The binder starts out covering two helices and their connecting loop near the C-terminus of a helix-turn-helix protein from Labrenzia sp. THAF35, a hydrophobic surface edged with charges.

Target sequence: MEWHERLERKRLEKGISGAELGRLSGIKYDNVMKYLRGKVEKPRGDTLSRLASALGTTEKFLLYGDIEQTNGAATVNYDRATAAEFIKTSSQAYDQKVYNEAFDLTLELQKTFAKESLVGREDFQKALLLIYEAKLKNRT

Starting minibinder, 73 residues: SEEDINILRKLLRGAKEKEAILVRLLRKLENKGEEPSEEDKEEIEILKKQIEKIKNAIEELAEIIRILEEEMQ

The two are predicted to dock like this:
């Protein structure tokens, strides 16, 4: 889960609009919307501090979540091309349409809240393979 | 294997928790007791789309788990 997704989750949990988040954080609405839409990978200055205070959370949670920091290679875990090579070497057959459906489903499930999300590269790859094999068997 | 299916069951539980939280947040916005602003209306629509997406993912994953459970018998 990326920091902008944790930001959006906290905003929704607090039950405030983007406009209200801007007022509470002292950040212009247009910039708040950029952060919520994932247009900024690395927030600068005191932006995280202001957002965290407005939402009643911490900078650490926004940047890293509870346990996502321990995954190490989180970016690699979500790379469609790298995961395709894993499937090609792990399954007897490769069907690109079935693979794309399996990847999209696994990725959507990975975006669950931190407690129940896939936390490791190996868990993501295993879930992807299981979903892919099941879809491959039942494609007809 | 049973361990493999348990990984998927864990994902399913997490997806259902996400759906429940999104539904609660939607209800909170719809039931504020005030006229919704244009921003509130937009956010209600976004929540509805998010709920539809997670519902579809839940249904698809549950079917996969059912299939795998039958294969183990």
């Amino acid at each position: 889960m990326e920091w902008h997704e944790r930001l959006e989750r906290k905003r929704l949990e607090k039950g405030i609009s983007g406009a209200e988040l801007g007022r509470l954080s002292g950040i212009k609405y247009d910039n708040v919307m950029k952060y919520l839409r994932g247009k900024v990978e690395k927030p600068r200055g005191d932006t995280l501090s202001r957002l965290a205070s407005a939402l009643g959370t911490t900078e650490k949670f926004l940047l890293y979540g509870d346990i996502e920091q321990t995954n190490g290679a989180a970016t690699v875990n979500y790379d469609r091309a790298t995961a395709a090579e894993f499937i090609k070497t792990s399954s007897q057959a490769y069907d690109q349409k079935v693979y794309n459906e399996a990847f999209d489903l696994t990725l959507e499930l990975q975006k669950t809240f931190a407690k129940e999300s896939l936390v490791g590269r190996e868990d993501f790859q295993k879930a992807l393979l299981l979903i892919y094999e099941a879809k491959l068997k039942n494609r007809t | 294997s049973e361990e493999d299916i348990n990984i998927l069951r864990k994902l399913l539980r997490g997806a259902k928790e996400k759906e429940a939280i999104l539904v609660r947040l939607l209800r909170k916005l719809e039931n504020k007791g005030e006229e919704p602003s244009e921003e509130d209306k937009e956010e209600i629509e976004i929540l509805k789309k998010q709920i539809e997406k997670i519902k579809n993912a839940i249904e698809e994953l549950a079917e996969i788990i059912r299939i795998l459970e039958e294969e183990m018998q």

The binder's L8, L11, L61 and I64 lie against a patch that includes the target's L109, L118, A127, L130 and I131. Around it, binder D4, R13, E60 and E71 form salt bridges with target K126, E116, K135 and K137, respectively. All structures and binding changes here are computed, not measured. Each step mutates the incumbent, the best design so far.

What do the mutations I7L and I46W do to binding?

Prediction: They enhance it, and both are kept. L7 retains the contact with target K126 and adds A127. On helix 2, where I46 had no lasting partner, the large tryptophan reaches target E8, L12 and R37, while binder L25, K28 and L29 engage the target's G15 to S17 loop. Recruiting this N-terminal surface probably helps, though neither mutation is tested alone.

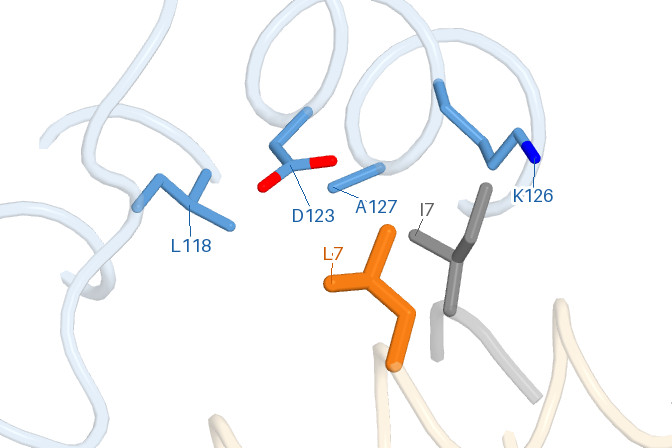
I7L, with the old side chain gray, the new one orange, and target L118, D123, K126 and A127 blue. Each close-up shows one of several predicted models, with close polar atoms joined by dashes; the discussion ignores those that don't recur across predictions.

Is E43D with L61E an improvement or a regression?

Prediction: A large regression in binding. The shorter D43 trades target R11, S17 and G18 for Y64 as the binder shifts. E61 still meets target L109, but a charge against a hydrophobic side chain is probably costly.

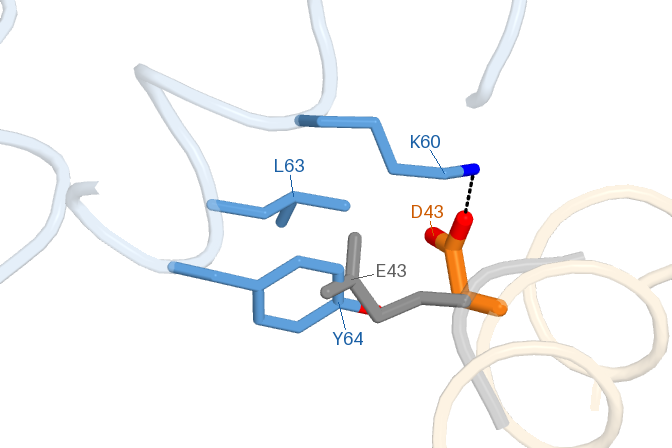
E43D near target K60, L63 and Y64, with the old binder overlaid on the new pose.

Should D40R with E43R count as a gain-of-binding variant?

Prediction: No, it loses binding. D40 only grazed the target, whereas E43 formed a salt bridge with target R11. Neither arginine finds a stable partner, and the binder moves. Reversing the charge opposite R11 is a plausible cause.

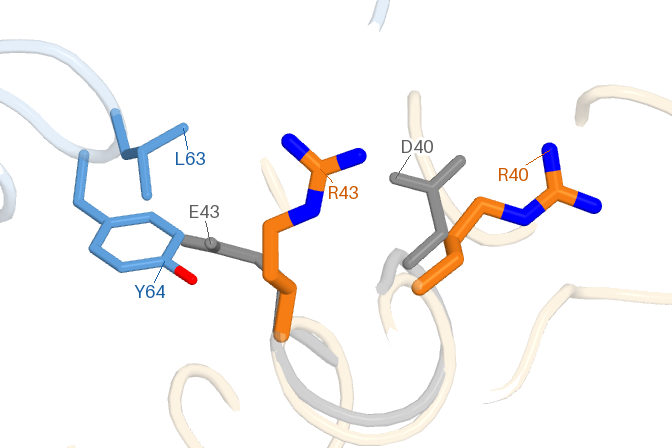
E43R and D40R with target L63 and Y64, the old binder overlaid on the new pose.

How do L11Y and I64L affect binding?

Prediction: They impair it. Y11 keeps target L109 and L118 and adds F113, A127 and a hydrogen bond to Q110; L64 adds target K135. Yet the binder shifts, and its R13 loses target E116. Accommodating the new shapes may cost more than the added contacts repay.

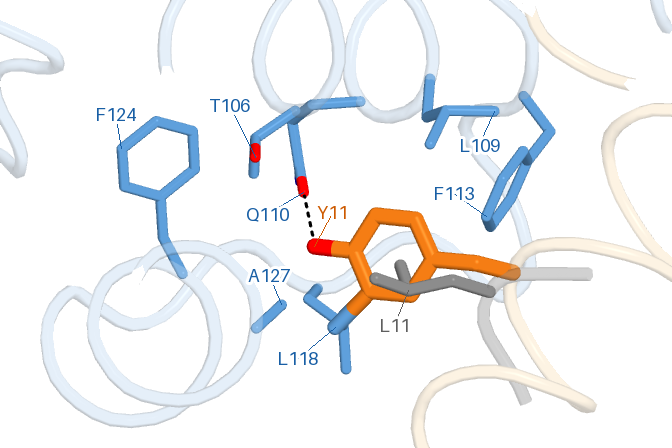
L11Y among target L109, Q110, F113, L118 and A127.

Do L8I and E39D improve on the incumbent or fall behind it?

Prediction: They fall behind. L8 touched target A127, L130 and I131, but isoleucine, branched nearer the backbone, retains only L130. D39 leaves target Y29 for a salt bridge with R44, and the displaced binder's I21 and L22 lose target L12.

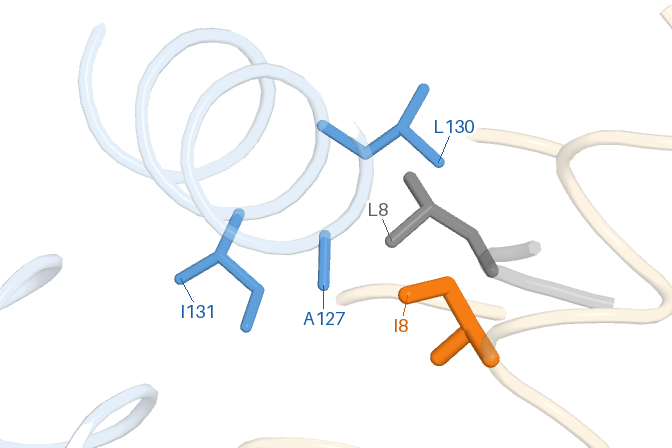
L8I beside target A127, L130 and I131.

Does the binder gain anything from L11M and E71I?

Prediction: No, it loses binding. M11 exchanges target L118 for F113 and A127, while uncharged I71 cannot keep the salt bridge to target K137. As in the Y11 variant, the binder repositions and its R13 parts from target E116.

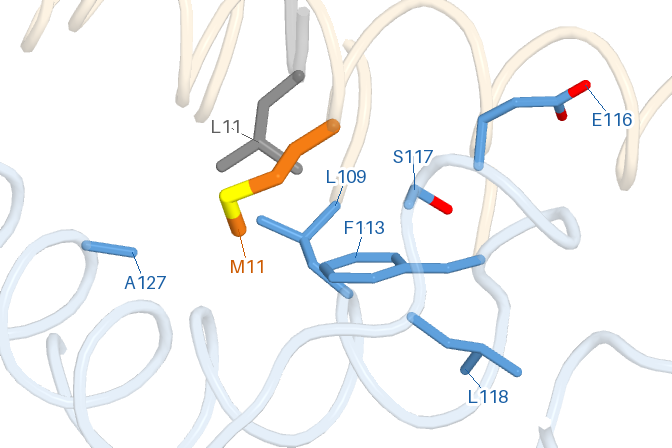
L11M among target L109, F113, L118 and A127.

What happens to binding with I21L and Q50R?

Prediction: It strengthens, and both mutations join the incumbent. L21 keeps target L12 and F113, spanning the two surfaces, and adds E13. Q50 had no consistent partner; R50 pairs with target E8, despite the target's positive R11 nearby. Binder R24 also gains hydrogen bonds to the backbone of target L12 and E13. Together, the mutations appear to secure the N-terminal surface.

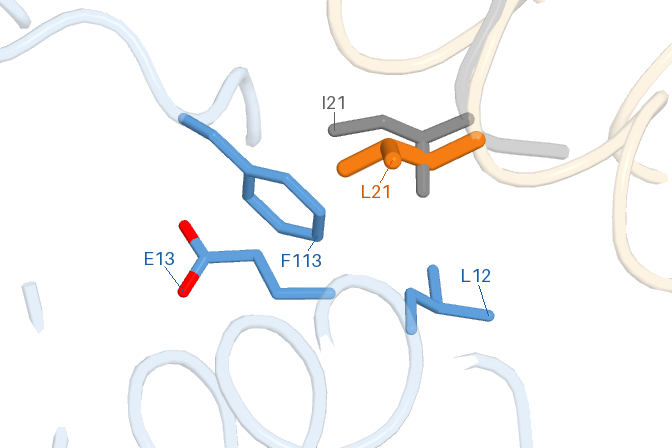
I21L beside target L12, E13 and F113.

Is K28R with E42D an advance or a setback for binding?

Prediction: Neither; it performs on par, so the incumbent stays. Like lysine, R28 bonds to the target's G15 backbone and E20. D42 preserves the hydrogen bond to target Y29 and the salt bridge to R37. Keeping these charges and partners seems sufficient.

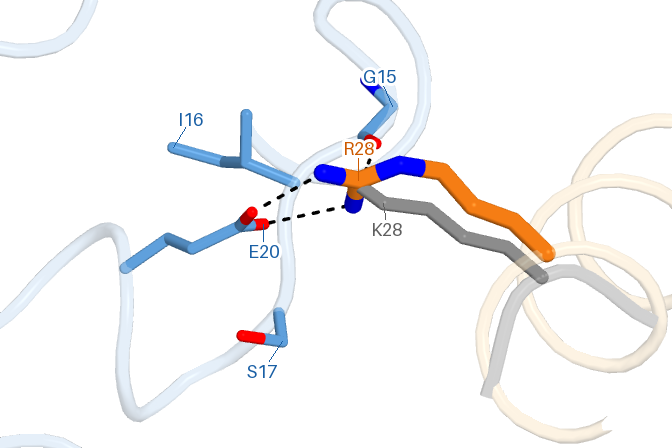
K28R beside target G15, I16, S17 and E20.

Should E42A with R50K be considered a gain in binding?

Prediction: No, it is a loss. K50 still pairs with target E8, but A42 gives up the bonds to target Y29 and R37, and binder W46 loses target L36. Since aspartate was tolerated at 42, removing the carboxylate is the likelier cause.

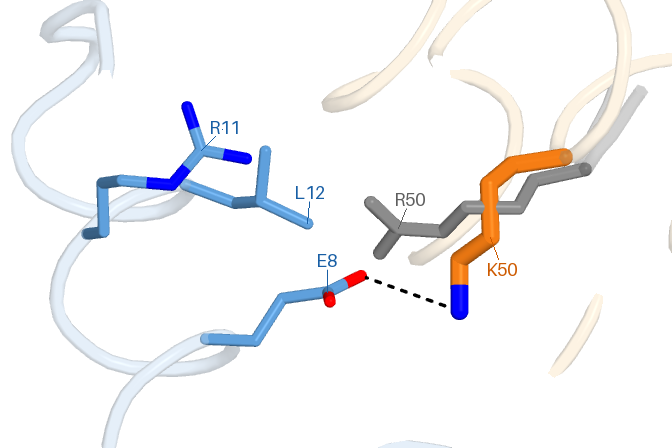
R50K beside target E8, R11 and L12.

What do L11T and D40Y do to binding?

Prediction: They impair it severely. T11 keeps target L118, touches L109 and hydrogen-bonds to S117, while Y40 finds no regular partner. Farther along, binder L21 loses target E13 and F113. A small polar residue may suit this hydrophobic site poorly, but the local contacts do not explain so large a drop.

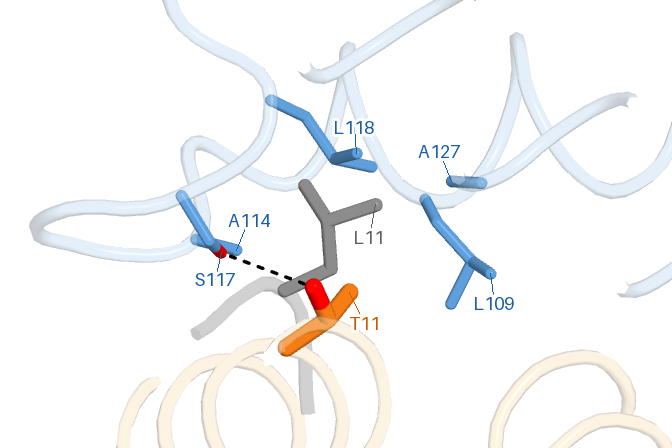
L11T among target L109, S117, L118 and A127.

In terms of binding, is A15E with L22F an improvement or a regression?

Prediction: A large regression. Where the small A15 just brushed the target, E15 brings a negative charge close to target E108. F22 loses leucine's contact with target L12, and the binder shifts, breaking its R24 hydrogen bonds. Repulsion and a poorly fitting ring could both contribute.

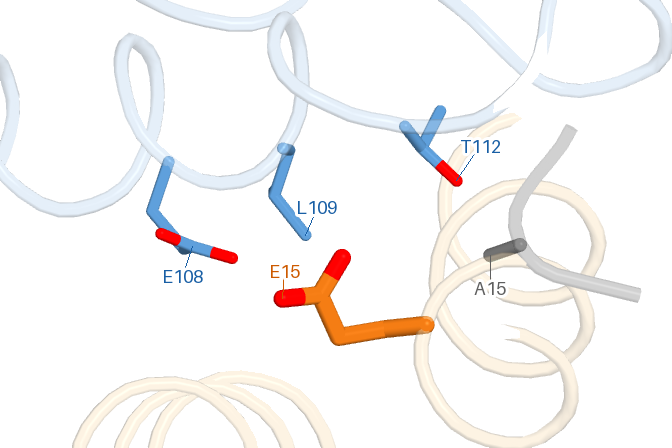
A15E beside target E108, L109 and T112.

Is L25V with E39F a gain-of-binding variant?

Prediction: No, binding weakens. The shorter V25 touches target L12 and G15 instead of I16 and S17. F39 keeps target Y29 but loses A19, and binder E42 also lets go of Y29. Either change could loosen the N-terminal fit.

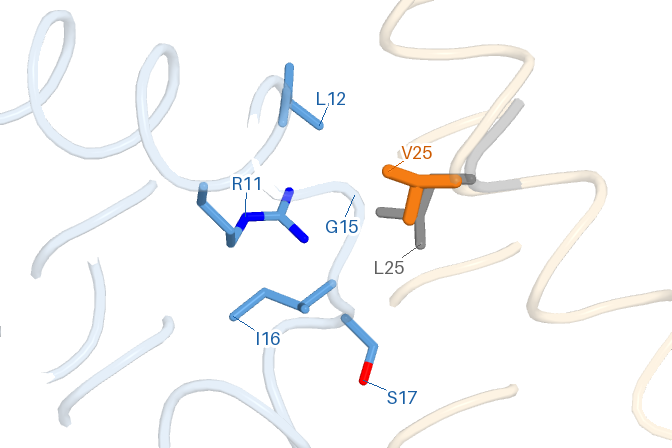
L25V beside target L12, G15, I16 and S17.

How does binding respond to L22I and D40S?

Prediction: It declines. I22 still meets target L12, and S40 gives up only glancing contacts with target S17 and A19. The cost may be indirect, since binder R24 loses its hydrogen bonds to the target backbone and binder E39 loses target A19.

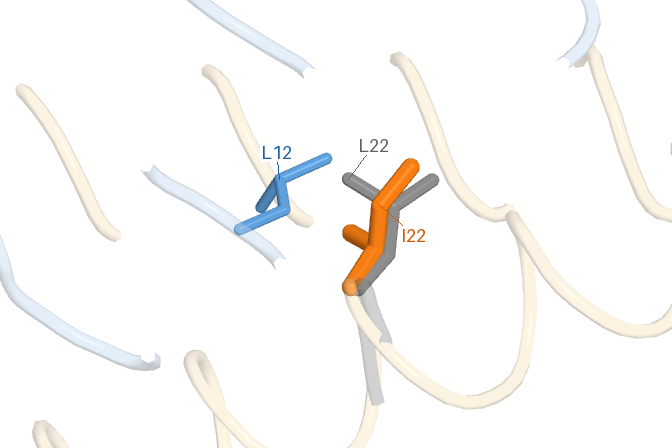
L22I beside target L12.

Does E39Q with I64T bind better or worse than the incumbent?

Prediction: Far worse. Q39 loses target A19 and Y29 as the binder moves. T64 remains against target I131 and A134, but is smaller and brings a hydroxyl to a nonpolar patch. The pair may weaken both ends of the interface.

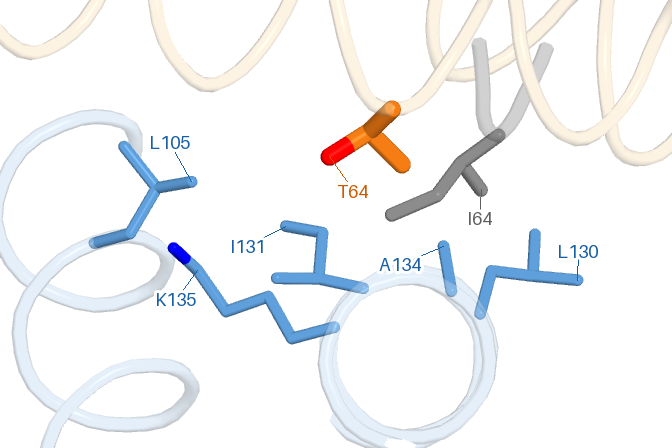
I64T among target L105, L130, I131, A134 and K135.

Do L7F and R50H amount to a gain in binding?

Prediction: No, binding falls sharply. F7 adds target D123 to K126 and A127, but histidine, shorter than arginine and mostly neutral, loses the salt bridge to target E8. The binder is displaced, perhaps by the missing charge, the bulkier F7, or both.

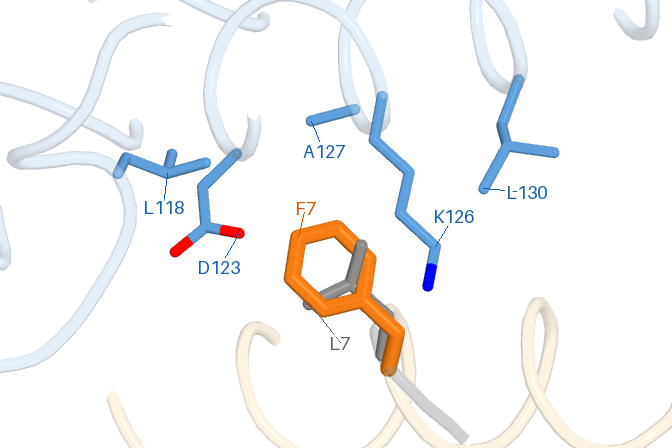
L7F near target D123, K126 and A127, with the old binder overlaid on the new pose.

What effect do K28I and I54E have on binding?

Prediction: They impair it. I28 rests on target G15 but cannot reproduce lysine's hydrogen bond there or its salt bridge with target E20. Position 54, previously just skimming target E108, now sets a like charge beside it. Both changes look electrostatically unfavorable.

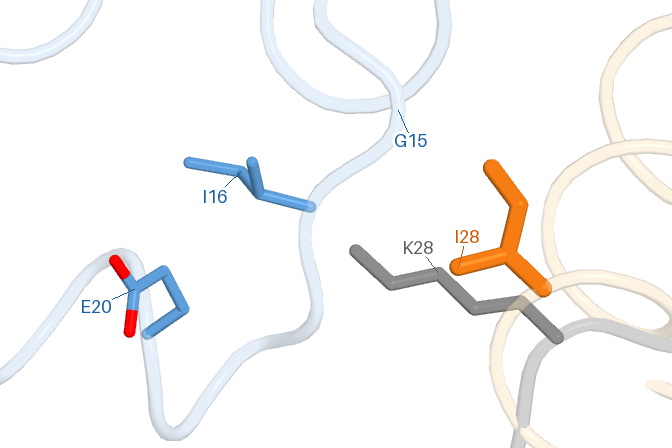
K28I beside target G15, I16 and E20.

Which design comes out best?

The design carrying I7L, I21L, I46W and Q50R is predicted to bind far better than the start, with a confidently modelled interface.

Final sequence: SEEDINLLRKLLRGAKEKEALLVRLLRKLENKGEEPSEEDKEEIEWLKKRIEKIKNAIEELAEIIRILEEEMQ

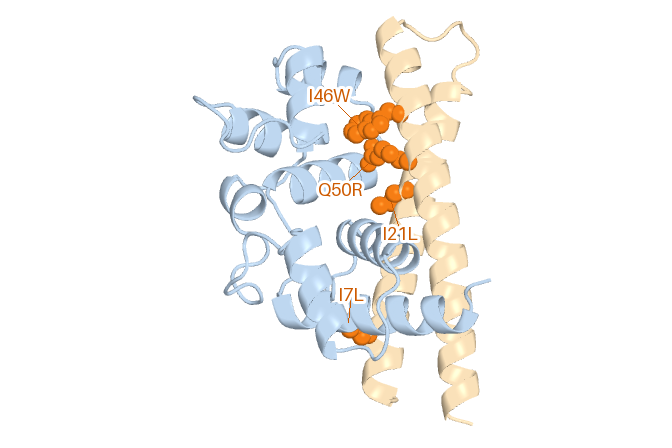
The final complex, with the target pale blue, the binder pale orange, and the I7L, I21L, I46W and Q50R side chains as orange spheres.

What does this target want from a binder?

The predictions favor covering both its C-terminal and N-terminal surfaces, although paired mutations leave each position's preference an inference. On the C-terminal side, they favor aliphatic binder residues: leucines at 7, 8, 11 and 61 and isoleucine at 64, bordered by the salt bridges of D4, R13, E60 and E71.

On the N-terminal side, they favor binder leucines at 21, 22 and 25 around target L12 and I16, and tryptophan at 46 against target M33, L36 and R37. Basic residues suit binder positions 24, 28 and 50, reaching the target's backbone, E20 and E8. Acidic residues suit 39, 42 and 43, facing target Y29, R37 and R11.

The predictions disfavor acids near target E108, polar replacements at binder 11, 61 or 64, and removing the charges that form salt bridges. Extra local contacts are no guarantee of progress, especially when the binder shifts and loses others.